Substitutions in a nanobody designed against LolA

The target was the bacterial cell envelope biogenesis protein LolA.

Target sequence: MKHLYILLLSFSLSFASFDKIDSFDASFTQSVTDDKGKTLTYKGHISASKPQNALWSYKEPIQKDVFINSHQVIIVEPEIEQVIIRSIGSSLDFFNMIKNAKEIKKGTYEANFENKIFTITTSEEIIESISYIDEFENRVKIVFESQVQNKDINQEIFIPKYPLDFDIIRD

Starting nanobody, numbered sequentially along the chain: EVQLVESGGGLVQAGGSLGLSCSASGLTFSNHDMGWYRQAPGKQREFVARISSKGRTVYADTVKGRFTISRDNAKNTVYLQMNSLKPEDTAVYYCSSYSGFYPGYWGQGTLVTVSS

A model of the two together, with the target as the first chain:
């Protein structure tokens, strides 16, 4: 009986572990560790809303806002009056980090997106951390605090706003 | 291969000045934001200064008014002028080249020691 149920669940491709999260709001601490073991730490806040909107608002050490949608990544860096616009996917696309995640042991999941493996840790239904290797071989770990799932999020926060005299750099 | 090579580190007395430089190769230097970070013994690497490809600058609060970042695109070199040095400025200083919203390439570092 148990073995048959396990087989059926595996065969049905029930990898929708986080499909019930329609929005995500949390504080974060991000650690970026290079191949020599040297670590940079960033702090900020994330808001994300389906289908594909995310805002990573970095507060420390320097303020910047990373806006992600299905078409582009827009990075607003007010202190150097700069905006970077990219047309490709990003490692900071929250819903792609957790999409089709598969539990590999209790409270630990793996997801694959664009040849990157994302490791997700949970406690009960709370996402505690997401980690991966970036394109520069840095080990990235993002730890969440004060998390709220599925609250109503003002969709206007996902629209980048910046003065017209900022330098615009298109990657 | 991208290479960033820092120079100019050394021993200096508190209140003194020191200039660092970082030579870059293997990238289109004029298109990259450049930065300086530092790491004191037993501490995490911390931001010091950043200069955009267009020459705009930002500094950590702990160094504002004392440190000046500049760049020479013809020489593929970024500089850090450090004035009014304090013992708390003692660290290995790292040059970085930005890729997007955080550093992507690093130098090996140069040691700055500020004695009281």
């Amino acid at each position: 009986m148990k073995h048959l149920y396990i087989l059926l669940l595996s065969f049905s491709l029930s990898f929708a572990s986080f499909d019930k999260i329609d929005s995500f709001d949390a504080s974060f601490t991000q650690s970026v560790t290079d191949d020599k073991g040297k670590t940079l730490t960033y702090k900020g806040h994330i808001s994300a809303s389906k289908p594909q909107n995310a805002l990573w608002s970095y507060k420390e050490p320097i303020q910047k806002d990373v806006f992600i949608n299905s078409h582009q990544v827009i990075i607003v860096e007010p202190e150097i009056e700069q905006v970077i616009i990219r047309s490709i996917g990003s490692s900071l696309d929250f819903f792609n980090m957790i999409k089709n995640a598969k539990e590999i042991k209790k409270g630990t999941y793996e997801a694959n997106f664009e040849n990157k493996i994302f490791t997700i840790t949970t406690s009960e239904e709370i996402i505690e951390s997401i980690s991966y290797i970036d394109e520069f071989e840095n080990r990235v770990k993002i730890v969440f605090e004060s998390q709220v799932q599925n609250k109503d999020i003002n969709q206007e926060i996902f629209i980048p706003k910046y003065p017209l005299d900022f330098d615009i750099i298109r990657d | 291969e991208v290479q960033l090579v820092e120079s100019g580190g050394g021993l200096v007395q508190a209140g003194g000045s020191l200039g660092l430089s970082c030579s870059a190769s293997g990238l289109t230097f004029s298109n990259h934001d450049m930065g300086w970070y530092r790491q004191a013994p037993g501490k995490q690497r911390e931001f010091v200064a950043r200069i955009s490809s267009k020459g705009r600058t930002v500094y950590a609060d702990t160094v504002k008014g004392r440190f000046t970042i500049s760049r020479d695109n013809a020489k593929n070199t970024v500089y850090l002028q450090m004035n009014s040095l304090k013992p708390e400025d003692t660290a290995v200083y790292y040059c970085s080249s930005y890729s997007g919203f955080y550093p992507g390439y690093w130098g090996q570092g140069t040691l700055v020691t500020v004695s009281s």

All structures and binding outcomes described here were computed, not measured.

With G100D and Y105V, the first candidate was predicted to hold the target far less firmly than the starting design, which remained the reference. In the binder's CDR3, Gly100 had grazed target Ile84, and Tyr105 had packed on target Phe136. The candidate had no reliable pose, so its contacts were unknown. A charge near a hydrophobic residue, reduced backbone freedom or loss of the aromatic ring could each have contributed.

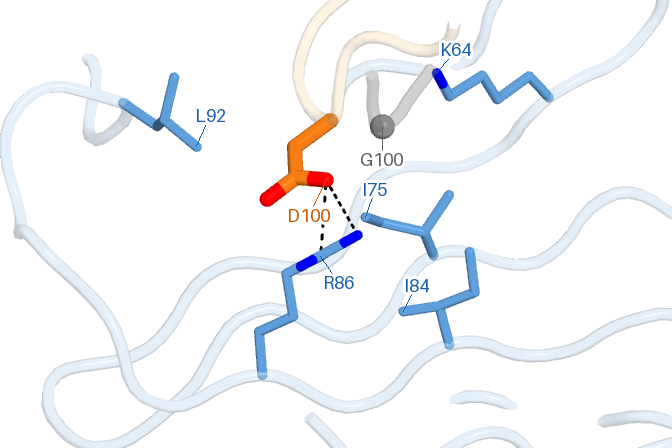
G100D near target Lys64, Ile75, Ile84, Arg86 and Leu92, with the old side chain in gray, the new one in orange and target residues in blue. Throughout, dashed lines are the polar contacts of just the one model drawn; the discussion ignores those that don't recur across predictions.

The V58K candidate probably bound much less strongly than the reference and was dropped. Binder Val58, in CDR2, had packed against target Ile62, Glu79 and Ile80. No dependable pose emerged with lysine. Despite the nearby glutamate, a long charged side chain seemed a poor replacement for a compact hydrophobic one lying against two isoleucines.

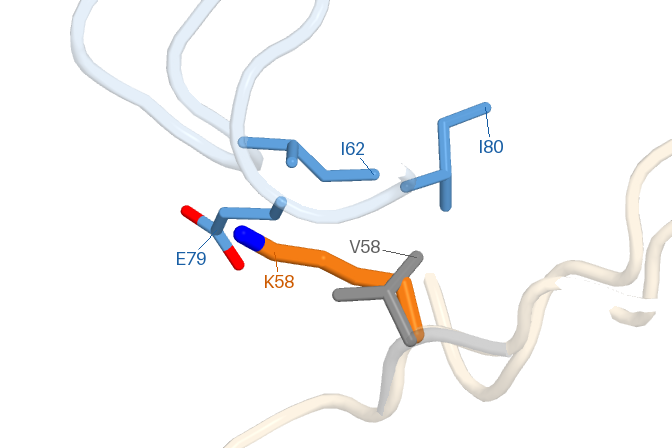
V58K laid onto the earlier design's pose, with target Ile62, Glu79 and Ile80.

Versus the reference, R50Y with Y102F was predicted to bind far worse and was not kept. Binder Arg50, in CDR2, had formed a salt bridge with target Glu77 and packed on Ile80. Binder Tyr102, in CDR3, had packed on target Val32 and Tyr42 and hydrogen-bonded to Asp134. The substitutions removed a positive charge and a hydroxyl group, but the candidate could not be placed with confidence and their effects could not be separated.

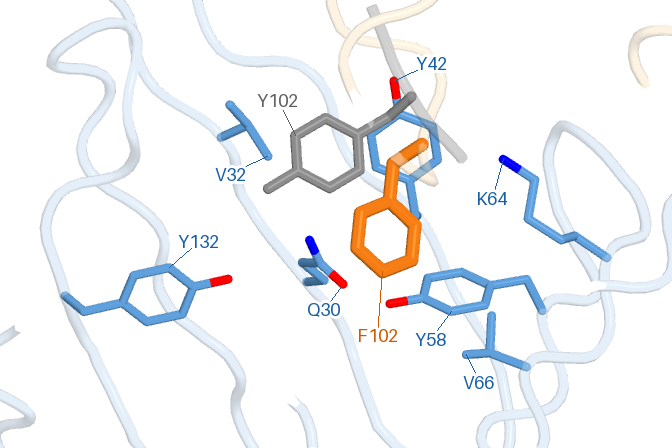
Y102F with target residues including Gln30, Val32, Tyr42 and Tyr58.

When K54R and R56K were introduced in CDR2, the computed verdict was an improvement, and this candidate became the reference. Binder Lys54 had only packed on target Asp167, whereas Arg54 also formed a salt bridge with it. Binder Lys56 kept the arginine's salt bridges to target Glu81 and Asp167 and its packing on Ile80, though not its packing on Glu81. In the framework, Gln39 gained a hydrogen bond to target Lys38, and Arg45 no longer lay close to that like charge. The broad guanidinium group of Arg54 may have reached the aspartate better, although neither substitution was tested alone.

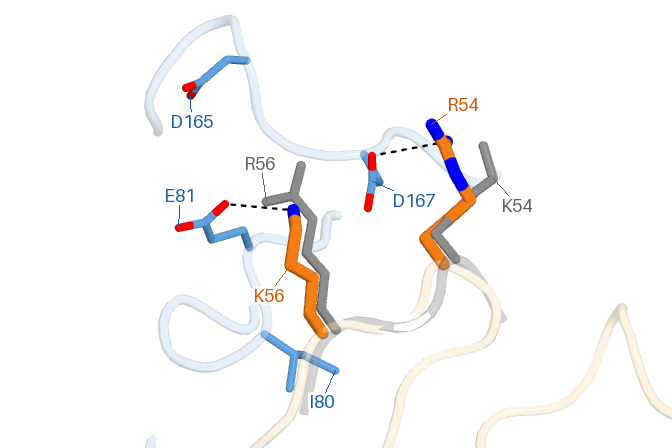
K54R and R56K with target Ile80, Glu81, Asp165 and Asp167.

R50Y combined with G100N was a large predicted setback and was discarded. Tyrosine again removed the charge that paired binder Arg50 with target Glu77. Binder Gly100 had no consistent target contact in the reference, so asparagine there might have affected the shape of the loop. With no trustworthy pose, neither explanation could be checked.

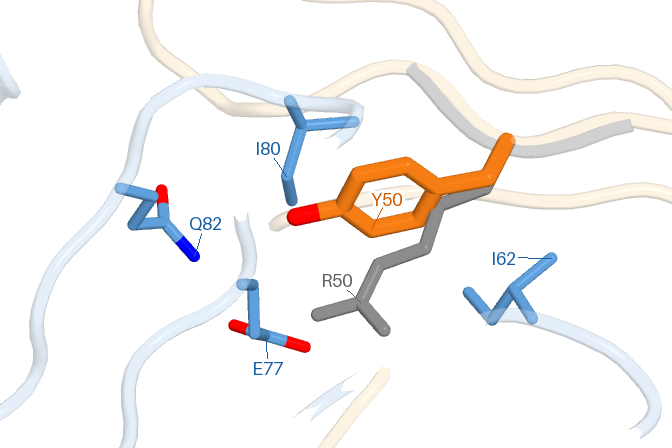
R50Y laid onto the earlier design's pose, with target Ile62, Glu77, Ile80 and Gln82.

For R54Y with Y105G, predicted binding suffered heavily, and the reference stood. Binder Arg54 had packed and formed a salt bridge against target Asp167, while binder Tyr105 had only brushed target Phe136. The model found no convincing pose. Loss of the ion pair was a plausible cause, though glycine could also have loosened CDR3.

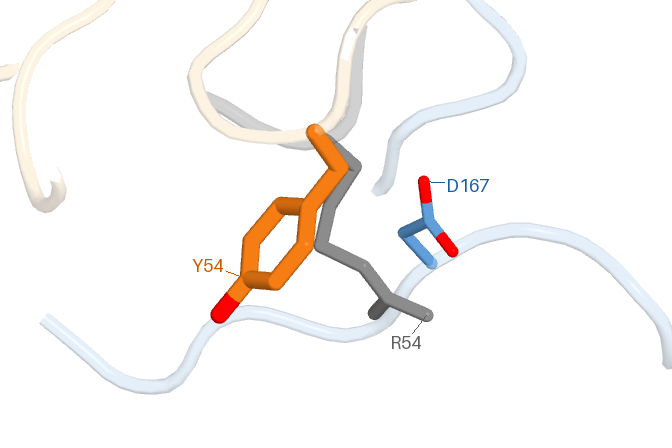
R54Y laid onto the earlier design's pose, with target Asp167.

With R54H alone, the binder was expected to hold the target far less firmly, and Arg54 was retained. This candidate also lacked a reliable pose. Histidine is shorter than arginine and mostly uncharged at neutral pH, which suggested that the position facing target Asp167 needed reach and a positive charge.

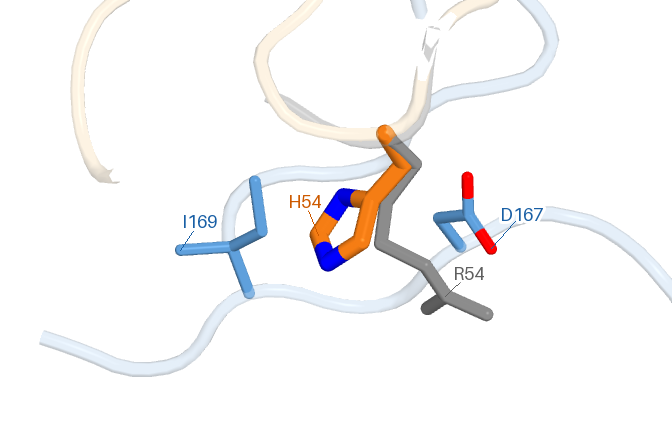
R54H with target Asp167 and Ile169.

The candidate carrying R50Y and Y102L probably bound much less strongly and was set aside. In the reference, binder Arg50 paired with target Glu77, and binder Tyr102 packed on target Val32 and Tyr42. Neither new side chain could be located reliably. The recurrence of R50Y in poorly scoring candidates cast suspicion on it, but it had always been accompanied, here by the loss of an aromatic ring.

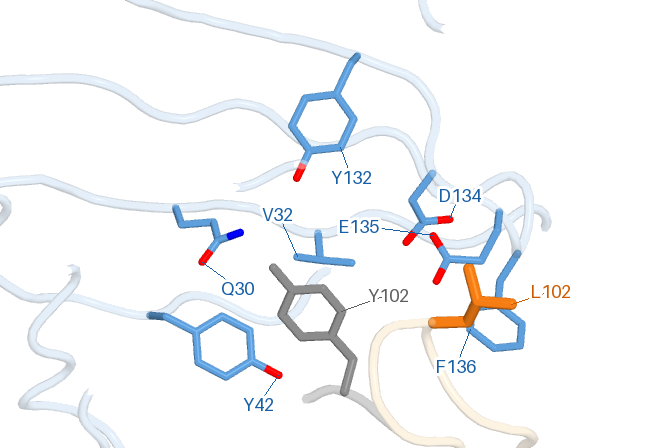
Y102L laid onto the earlier design's pose, with target residues including Val32, Tyr42, Asp134 and Phe136.

Versus the reference, S52T was modelled as binding far worse and was not adopted. Serine and threonine at this CDR2 position both packed on target Ile80. Elsewhere, binder Asp33, in CDR1, lost its hydrogen bond to target Gln82 along with its unfavorable proximity to Glu77, and binder Gln39 lost its hydrogen bond to target Lys38. The added methyl group may have nudged the binder out of position, but the local contact did not account for so large an effect.

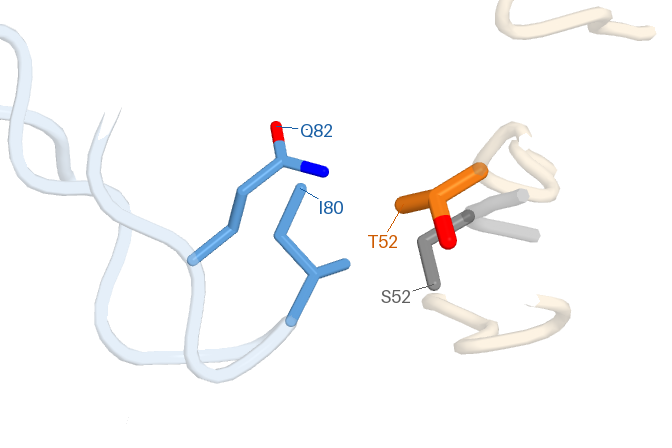
S52T with target Ile80 and Gln82.

When S99E was introduced in CDR3, the computed verdict was essentially no change, and Ser99 stayed. Glutamate packed on target Phe136 as serine had, with no salt bridge for its new charge. In the framework, Gln39 lost its hydrogen bond to target Lys38, while Arg45 lost a salt bridge to target Asp34 and came close to Lys38 again. These shifts apparently had little net effect.

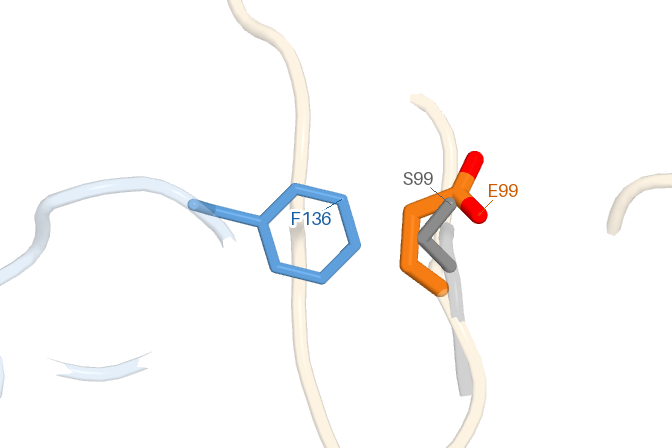
S99E with target Phe136.

S53R together with G104A was a large predicted improvement and became the new reference. In CDR2, Ser53 had scarcely reached target Ile169, whereas Arg53 packed on it. In CDR3, Ala104 turned the glycine's marginal contact with target Phe136 into packing. Binder Gln44 and Arg45 also engaged target Thr39, through packing and a backbone-to-backbone hydrogen bond respectively. In exchange, binder Lys56 lost its salt bridge to Asp167, Phe101 its packing on Leu92, and Tyr102 its packing on Val32. The arginine's aliphatic stem and the alanine's methyl group plausibly covered hydrophobic target surface, though the credit could not be divided.

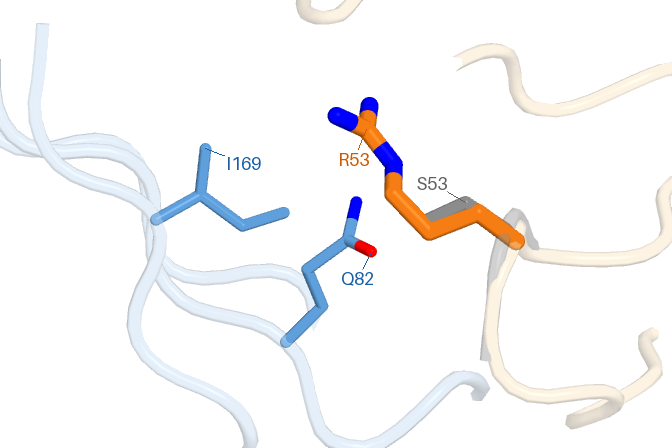
S53R with target Gln82 and Ile169.

For R50F, predicted binding suffered, and the substitution was not kept. Binder Phe50 packed on target Ile62 as well as Ile80 but could not form the arginine's salt bridge to Glu77. Binder Val58 lost its own contact with Ile62, and both framework contacts with target Thr39 disappeared. Binder Tyr102 gained a hydrogen bond to target Asp134, and Pro103 packed on target Leu40. This single substitution suggested that extra hydrophobic contact at position 50 did not make up for the charge.

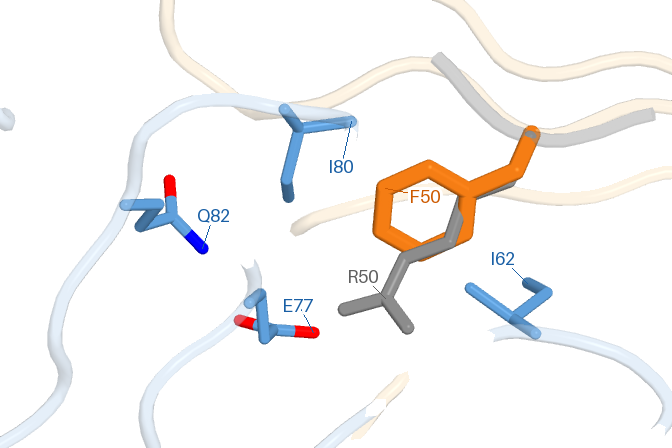
R50F with target Ile62, Glu77, Ile80 and Gln82.

With T57L and F101L, the binder was predicted to hold the target about as firmly, so the reference was unchanged. Position 57, in CDR2, only skimmed target Glu79 and Ile80 with either residue. In CDR3, Leu101 preserved the backbone hydrogen bond to target Lys64 and packed on Val66, Ile75 and Leu92, where Phe101 had packed on Lys64 and Ile75. Binder Lys56 regained its bridge to Asp167 and Tyr102 its packing on Val32 and Tyr42, while the Thr39 contacts and the packing of Arg50 on Ile80 were lost. The hydrophobic patch around position 101 appeared to accept an aliphatic side chain as well as a ring.

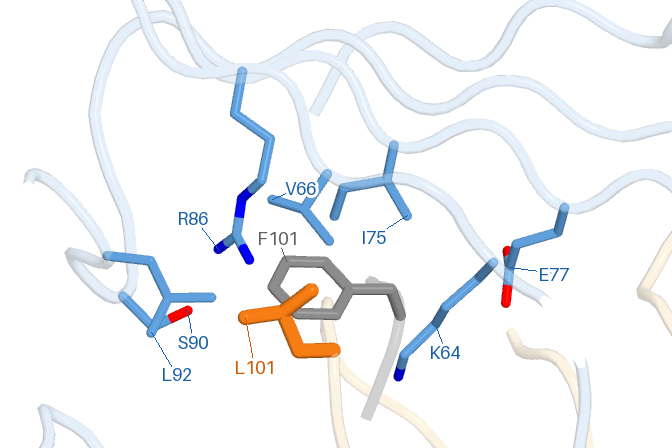
F101L with target residues including Lys64, Val66, Ile75 and Leu92.

The R54K and P103M candidate probably bound much less strongly and was rejected. Binder Lys54 still packed on target Asp167 but formed no salt bridge. In CDR3, Met103 packed on target Leu40, which the proline had touched only lightly. The pose shifted: binder Gln44 lost its contacts with target Thr39 and Thr41, and Arg45 its salt bridge to Asp34. New contacts from binder Arg50 to Ile62, Lys56 to Asp167 and Trp106 to Lys38 evidently did not compensate. Losing either the Arg54 ion pair or the proline's rigidity could have contributed.

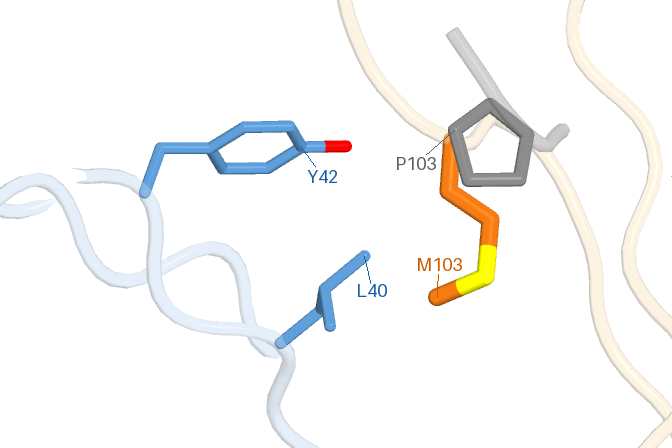
P103M with target Leu40 and Tyr42.

Versus the reference, R54Y with Y102L was predicted to bind far worse and was dropped. Binder Tyr102 had only a slight contact with target Phe136 in this reference, whereas Arg54 still formed its salt bridge with target Asp167. No credible pose was obtained. The result agreed with that for R54H, although a contribution from Leu102 could not be excluded.

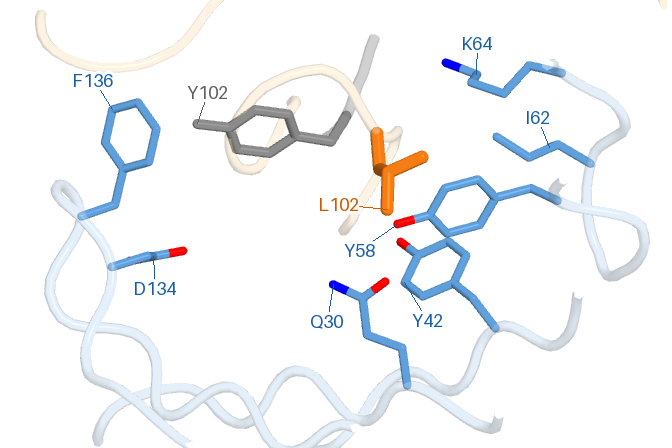
Y102L with target residues including Gln30, Tyr42, Asp134 and Phe136.

When Y102F and P103W were introduced, the computed verdict was a large impairment, and neither was carried forward. Binder Phe102 packed on target Gln30 and Tyr58, away from the tyrosine's light contact with Phe136. Binder Trp103 packed on Phe136, whereas the proline had lain near Leu40 and Tyr42. Binder Arg50 and Lys56 gained packing on Ile62 and Glu81, but Gln44 lost its contacts with Thr39 and Thr41, and Arg45 exchanged its Asp34 salt bridge for proximity to the like-charged Lys38. A rearranged CDR3 may have disturbed the framework contacts.

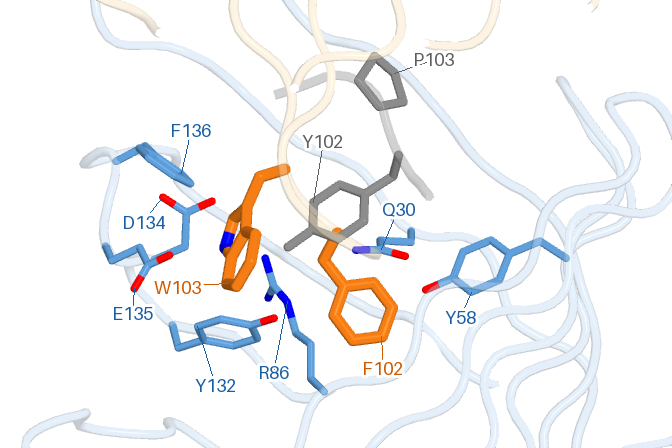
Y102F and P103W, with the old binder laid onto the new pose, near target residues including Gln30, Tyr58 and Phe136.

R50K was a predicted improvement and became the reference. Binder Lys50 kept the salt bridge to target Glu77 and the packing on Ile80, and added packing on Ile62. Binder Phe101 regained target Leu92, and Pro103 packed on target Leu40. Lysine thus appeared to supply the additional hydrophobic contact seen with phenylalanine without giving up the charge.

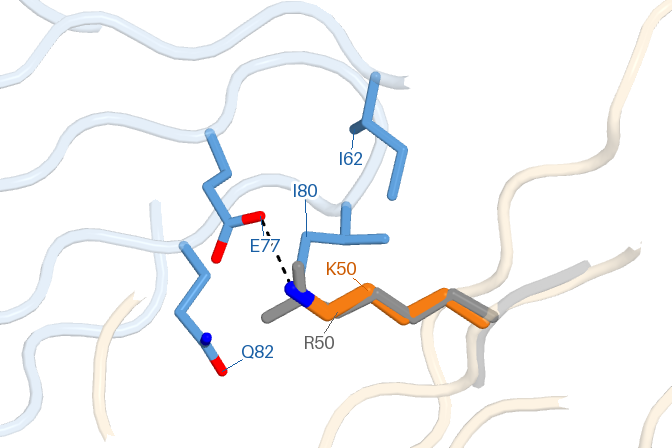
R50K with target Ile62, Glu77, Ile80 and Gln82.

The best design overall carried R50K, S53R, K54R, R56K and G104A. It had a confidently modelled interface and was predicted to bind far better than the starting nanobody.

Final sequence: EVQLVESGGGLVQAGGSLGLSCSASGLTFSNHDMGWYRQAPGKQREFVAKISRRGKTVYADTVKGRFTISRDNAKNTVYLQMNSLKPEDTAVYYCSSYSGFYPAYWGQGTLVTVSS

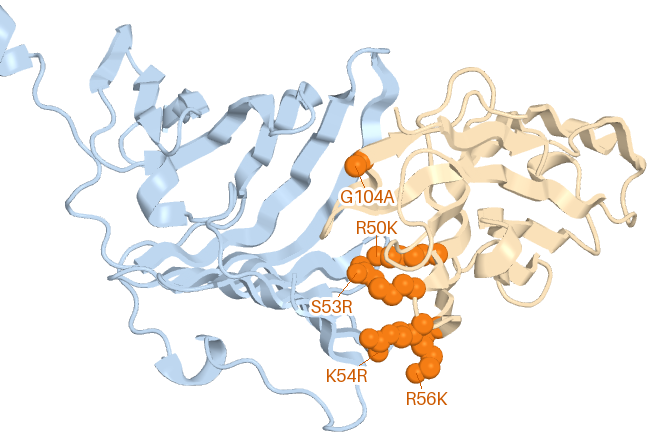
The whole final complex, with the target in pale blue, the binder in pale orange and the side chains that differ from the start as orange spheres.

Taken together, the predictions favored a positively charged CDR2 facing the target's acidic residues: Lys50 against Glu77, Arg54 against Asp167 and Lys56 against Glu81. They also favored covering hydrophobic target surface, with small Ser52 and compact Val58 on Ile80, phenylalanine or leucine at 101 on Val66, Ile75 and Leu92, and, as a jointly tested pair, Arg53 on Ile169 and Ala104 on Phe136. Unvaried framework residues completed the modelled interface, with Tyr37, Arg45 and Trp106 on target Leu40, Phe47 on Pro61 and Ile62, and polar contacts from Gln39, Gln44 and Arg45 to Lys38, Thr41 and Asp34.

The predictions disfavored aromatic residues at binder positions 50 and 54, threonine at 52 and lysine at 58. Replacing Gly100, Tyr102, Pro103 or Tyr105 always coincided with much weaker predicted binding, but only in paired substitutions, so the case for preserving each was less certain. Glutamate at 99 and the leucine pair at 57 and 101 were tolerated without predicted benefit.